Binding a Mixed Polar and Nonpolar Site on 5-Hydroxyisourate Hydrolase

This site on 5-hydroxyisourate hydrolase sets histidines and arginines beside leucines, aromatic rings and exposed loop backbone. A binder must cover the nonpolar surface while replacing the hydrogen bonds that polar groups lose when water is displaced. Here the binder is a nanobody. All structures and binding outcomes are computed predictions, not measurements.

Target sequence: MGRLTTHVLDTAAGTPGKGMSVTLHKIVDNRRETLKTVVTNHDGRCDQPLLEGADFAVGVYELEFAAGDYFRAQGTQLPEPAFLDVVPLRFGIADVNAHYHVPLLVSPWSYSTYRGS

Starting nanobody: QVQLVESGGGLVQAGGSLRLSCAASGFTDSILRMAWFRRAPGKEREFVAAIFVSSGSTYYADSVKGRFTISRDHAKNTVSLQMNSLRPEDTAVYYCAALAPDEDSDEPGDLAFYWGQGTRVTVSA

Co-folded model of the target and the binder:
Amino acid sequence: MGRLTTHVLDTAAGTPGKGMSVTLHKIVDNRRETLKTVVTNHDGRCDQPLLEGADFAVGVYELEFAAGDYFRAQGTQLPEPAFLDVVPLRFGIADVNAHYHVPLLVSPWSYSTYRGS
Amino acid sequence: QVQLVESGGGLVQAGGSLRLSCAASGFTDSILRMAWFRRAPGKEREFVAAIFVSSGSTYYADSVKGRFTISRDHAKNTVSLQMNSLRPEDTAVYYCAALAPDEDSDEPGDLAFYWGQGTRVTVSA
């Protein structure tokens, strides 16, 4: 049974990214339709999959990570505007039977993602 | 079982040099990033330097840039930190860290940070 998950890793601190706001959108006709906003737990994960069951469907999606707010809450001095503030990851789900794990590796100066599955 | 073992710490006079090494073993998959962090007495652990294994790209904290060099020995699966022009404020326990696949996670392709036990560096005035 397919599902969408993420994991935030703070590469500047070497810790999970606890307390980062993550917003999930579905892209419909080139517009963002917001589905939910969650906050990462102590492990830098979401307590529930971002999509599962009937909601897990073929489509184009986008995750928005509030990295700037996260680093400011940690006490990090950021320029204005921050080099990385809201980090968007747009991706497609094509296989309803697959687990899509889409983590974020992030610091104030760089980010990367990959599909874990 | 995964292990990171630091070596090369010691006592050195200000202006001197030290070279730290970190040997990684037991990792079944490729390590993505190796890094050095340090913790001075009474302070929080702070980032020092990192190297991304596949690209060789390096990053340094501003406080050490131009004085410290991180490097990787491709053949020996080790990472080193060459520390030049040492200052008393560089006194700390230095930790090796790796970003690598999390063998205990049920999320596919998940990553975790792995930590060594640290090596002490003391820089006398």

Numbering is sequential along each chain and follows no antibody convention. Most starting contacts come from the nanobody's CDR3 loop. Each mutant is made from and compared with the baseline, the best design so far.

Per the model, G109→V in CDR3 probably impairs recognition of the target. The glycine backbone forms a hydrogen bond with target Y114. Valine keeps that bond and touches target G116, while binder F47 gains contact with target W109. These contacts do not explain the loss, though the loop may need glycine's conformational freedom.

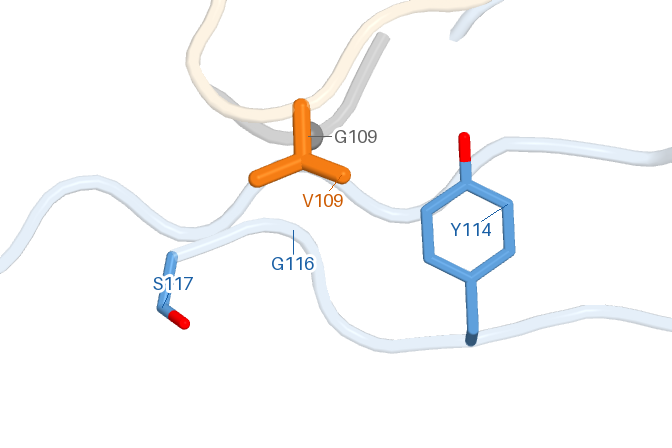
G109→V near target Y114, G116 and S117, with the old side chain gray, the new one orange and target residues blue. In every panel, a dashed line is a polar contact in that particular model; a bond that most other predictions lack is treated as absent in the text.

It seems from the prediction that the F113→L mutant binds far less strongly than the baseline. This CDR3 phenylalanine lies across target L9, D10, T11, G14 and T15, whereas leucine reaches only G14 and T15. Hydrophobicity alone apparently cannot replace a broad, flat ring.

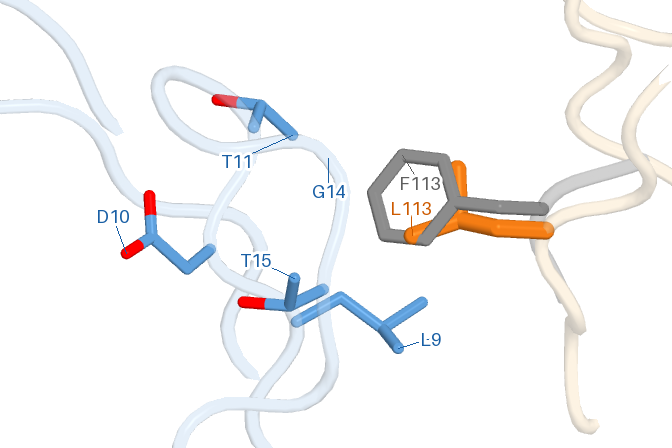
F113→L beside target L9, D10, T11, G14 and T15.

Judged against the baseline, D102→G with F113→T confers greatly diminished predicted binding. Both CDR3 positions lose steady contact: D102 gives up its salt bridge to target R45, and threonine leaves the phenylalanine's patch uncovered. The previous mutant suggests that losing the ring could suffice, but the two effects are not separated.

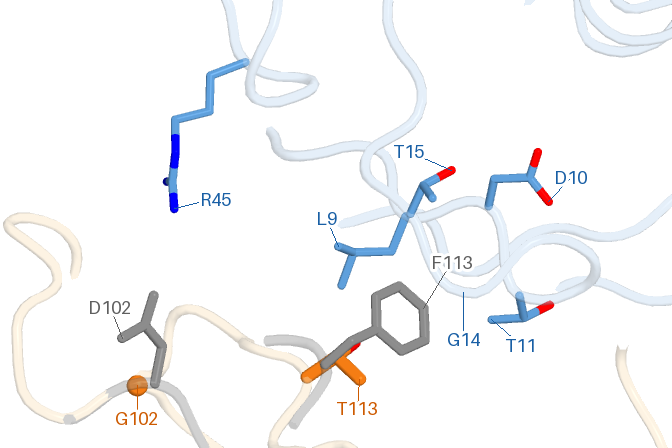
F113→T and D102→G with target L9, T11, G14 and R45.

The predicted outcome for R33→Y in CDR1, together with E107→D and A112→S in CDR3, is a gain in binding. Tyrosine, like arginine, rests on target T11 and hydrogen-bonds to its backbone. The shorter acid at 107 trades hydrogen bonds with target T5 and H99 for a salt bridge to target R45, and lies against target H99 and H101. Binder residue 112 makes no steady contact in either form, while framework F47 meets target W109. No single edit can take the credit, and all three enter the baseline.

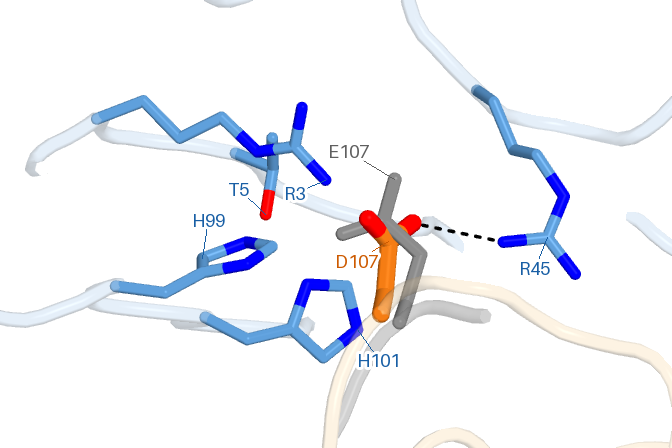
E107→D among target T5, R45, H99 and H101.

For G109→Y, the computed verdict is much weaker binding. Tyrosine preserves the backbone hydrogen bond to target Y114 and leans on target Y114 and G116. Binder D107, however, leaves target R45, H99 and H101 for target S117. Bulk at 109 plausibly distorts the loop, which would fit the loss with valine too, and glycine stays.

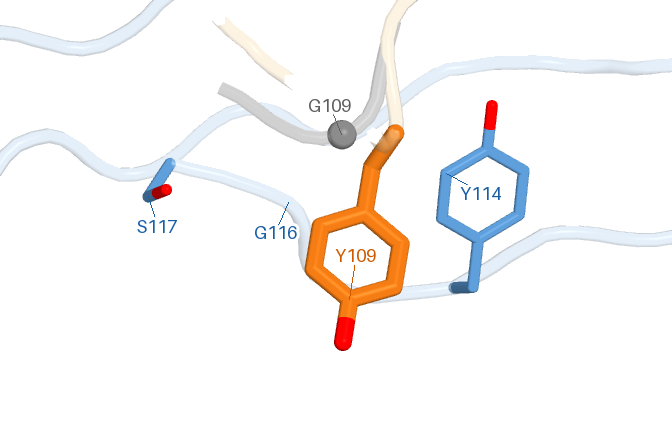
G109→Y beside target Y114, G116 and S117.

Our model suggests that L99→R with D106→S, both in CDR3, severely hinders recognition. In the baseline, L99 sits against target L105, and D106 only grazes target R3 and H99. The mutant cannot be placed reliably on the target, so its contacts are unknown. Putting a charge against a leucine is a likely cost, although this pair of edits does not isolate it.

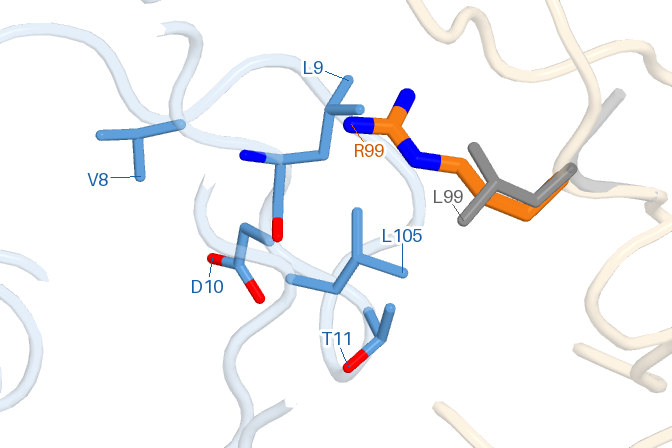
L99→R, overlaid on the baseline's pose, near target L9, T11 and L105.

Per the model, combining Y33→N, Y59→P and F113→Y probably impairs recognition. Asparagine lets go of target T11, and proline in CDR2 loses the contact with target W109. Tyrosine at 113 keeps target T11 and G14 but not L9, D10 or T15. Contacts thin out in every CDR, so any of the edits could be responsible.

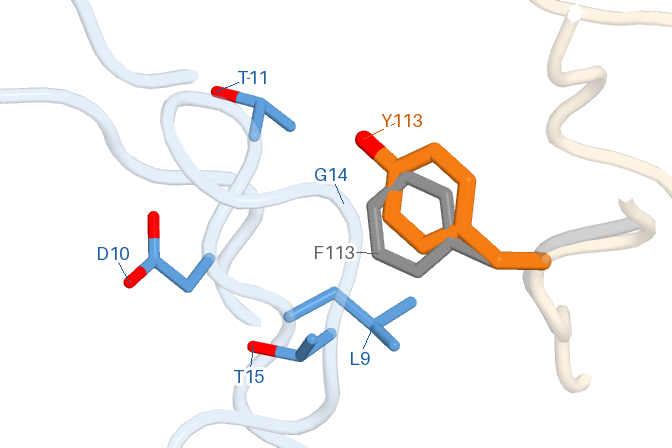
F113→Y against target L9, D10, T11, G14 and T15.

It seems that the L111→P mutant, as modelled, binds more strongly than the baseline. This CDR3 leucine touches target L105 and Y114, while proline retains Y114 and exchanges L105 for target L9 and P103. Elsewhere, binder L32 reaches target Y114, binder D107 hydrogen-bonds to target H99, and binder P108 meets target G116. Proline restricts the backbone and may hold the loop in a shape that suits the site. The salt bridge from binder D102 to target R45 disappears, suggesting that it is dispensable. The proline is carried forward.

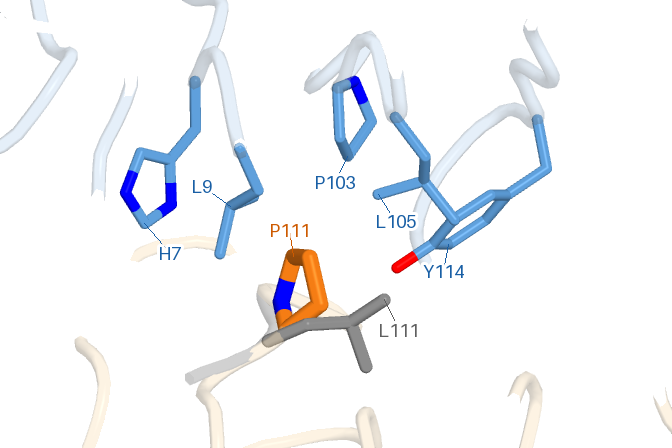
L111→P among target L9, P103, L105 and Y114.

Judged against this baseline, F113→A confers sharply diminished binding in the prediction. The ring's contacts with target L9, T11, G14 and T15 vanish, and binder P108 loses target H101. A methyl group is presumably too short to reach the patch.

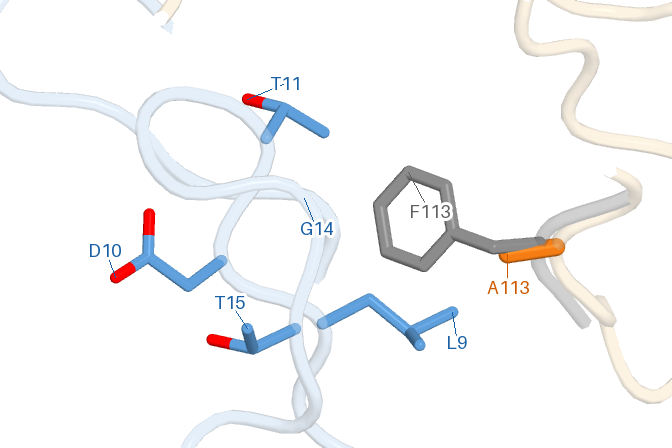
F113→A facing target L9, T11, G14 and T15.

The modelled binding outcome for F52→W in CDR2 with P101→F in CDR3 is a gain. Where phenylalanine at 52 touches target W109, the larger indole lies on target T11, L105 and S112. Position 101, previously without a steady partner, now meets target Y114. Binder L99 also gains target L9, while binder Y59 loses target S110. Both rings plausibly bury more nonpolar surface, but their separate shares are unknown. They join the baseline together.

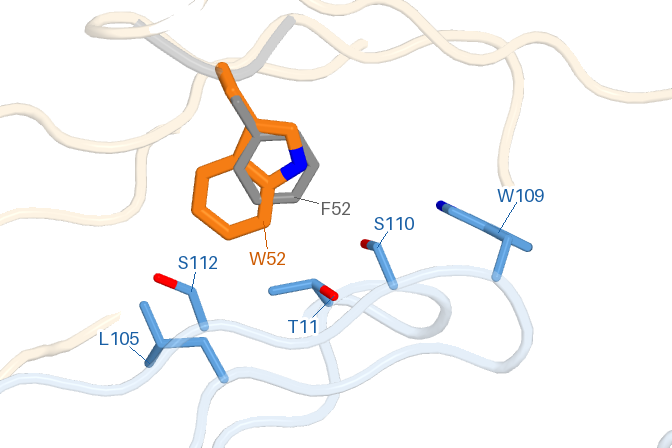
F52→W near target T11, L105, W109 and S112.

For F113→R, the prediction is greatly weakened binding. The phenylalanine again spans target L9, D10, T11, G14 and T15, but the arginine mutant yields no trustworthy arrangement of the complex. Even with target D10 close by, a flexible cation appears to be a poor substitute for the ring.

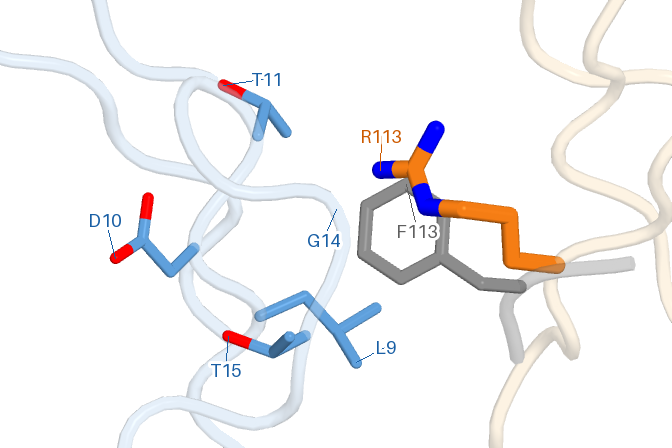
F113→R with target L9, D10, T11, G14 and T15.

Our model suggests that D107→E, which restores the starting residue, has little effect on recognition. Glutamate forms its salt bridge with target R3 instead of R45, hydrogen-bonds to target T5 and H99, and stays against target H99 and H101. Each acid finds an arginine, which may explain the tie. It also hints that the earlier triple mutant's gain owes something to its other edits, although the surrounding design has since changed. The baseline keeps aspartate.

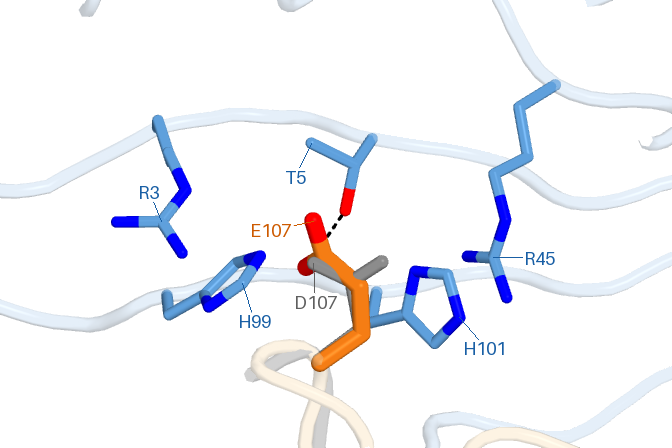
D107→E among target R3, T5, R45, H99 and H101.

Per the model, D110→R in CDR3 probably impairs recognition severely. Aspartate hydrogen-bonds to target H7 and H101 and pairs with target R45. Arginine finds a salt bridge to target D43, but forfeits those bonds and brings its positive charge close to target R45. Binder L32, F37 and L99 also lose contacts. The new ion pair apparently cannot repay the repulsion and the broken network.

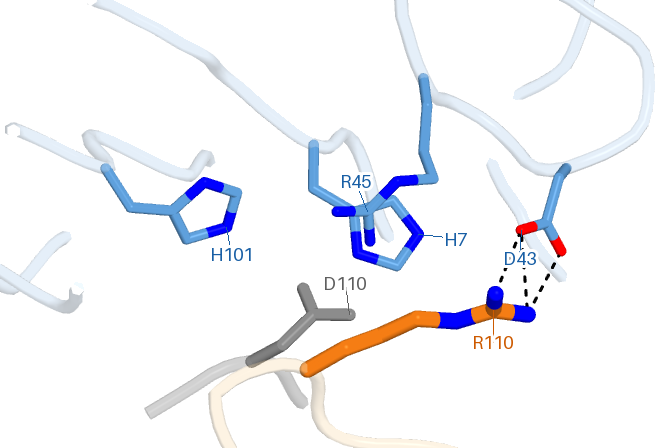
D110→R among target H7, D43, R45 and H101.

It seems from the computation that the mutant carrying P108→Y and D110→Y binds far less strongly than the baseline. Proline nestles against target H99, H101, G116 and S117, whereas its replacement holds only S117, adding a hydrogen bond between backbones. Tyrosine at 110 hydrogen-bonds to target T5 and H101 but cannot form the salt bridge to target R45. The result fits a need for an acid at 110, though losing the proline may also contribute.

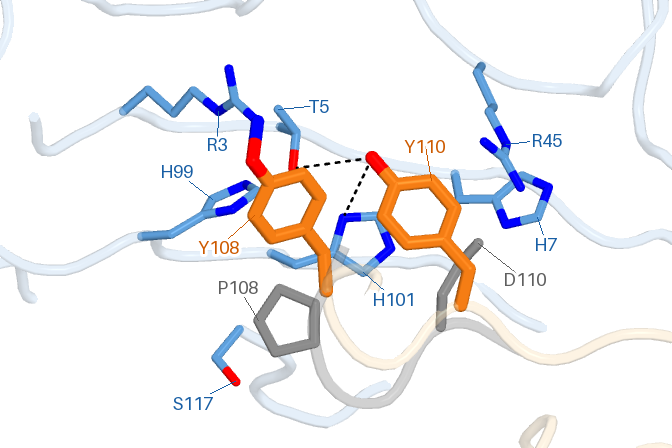
D110→Y and P108→Y with target T5, H7, R45, H101 and S117.

Judged against the baseline, Y59→W, D106→W and D107→T together confer much poorer predicted binding. Tryptophan at 59 still touches target W109, and the one at 106 finds no steady partner. Threonine at 107 abandons target R45, H99 and H101 for target G116 and S117, and binder L32, F37 and L99 shed contacts. Removing two acids near the target's arginines is a plausible cause, but the added bulk cannot be excluded.

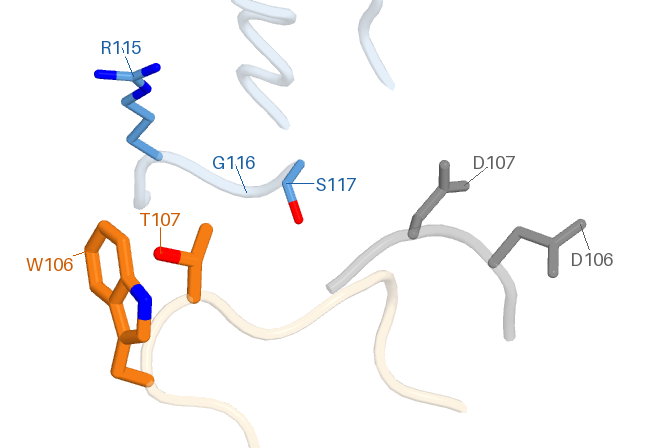
D107→T and D106→W near target R115, G116 and S117, with the baseline overlaid on the mutant's pose.

The expected binding outcome for Y59→N is essentially no change. Asparagine preserves the tyrosine's contact with target W109 and adds a hydrogen bond to it, so an aromatic ring seems unnecessary here. The baseline retains tyrosine.

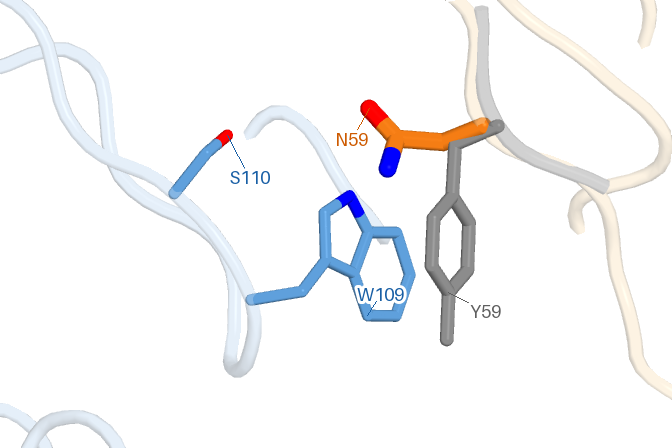
Y59→N beside target W109 and S110.

The best design overall carries R33→Y, F52→W, P101→F, E107→D, L111→P and A112→S. It is predicted to bind far better than the starting nanobody, and its interface is modelled with confidence.

Final sequence: QVQLVESGGGLVQAGGSLRLSCAASGFTDSILYMAWFRRAPGKEREFVAAIWVSSGSTYYADSVKGRFTISRDHAKNTVSLQMNSLRPEDTAVYYCAALAFDEDSDDPGDPSFYWGQGTRVTVSA

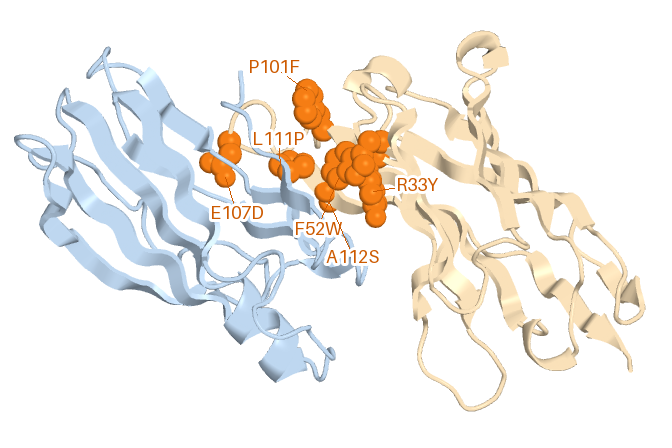
The final complex, with the target pale blue, the binder pale orange and side chains that differ from the start as orange spheres.

For this target, the predictions favor a CDR3 that combines an aromatic anchor with acidic side chains. Phenylalanine at binder position 113 covers the target stretch from L9 to T15, and every mutant that replaces it fares worse. Aspartate at 110 suits target H7, H101 and R45, while either acid serves at 107. Glycine at 109 and proline at 111 are favored, probably for the loop shape they allow.

Around this core, the predictions favor binder L99 and W52 against target L105, binder F101 against target Y114, binder Y33 against target T11, and binder P108 against target H99 and H101, although these are tested only in combined edits. Binder position 59 accepts tyrosine or asparagine. The changes to avoid are a smaller or charged residue at 113, bulk at 109, positive charge at 110 and possibly 99, and probably the loss of the acid at 107 or 110.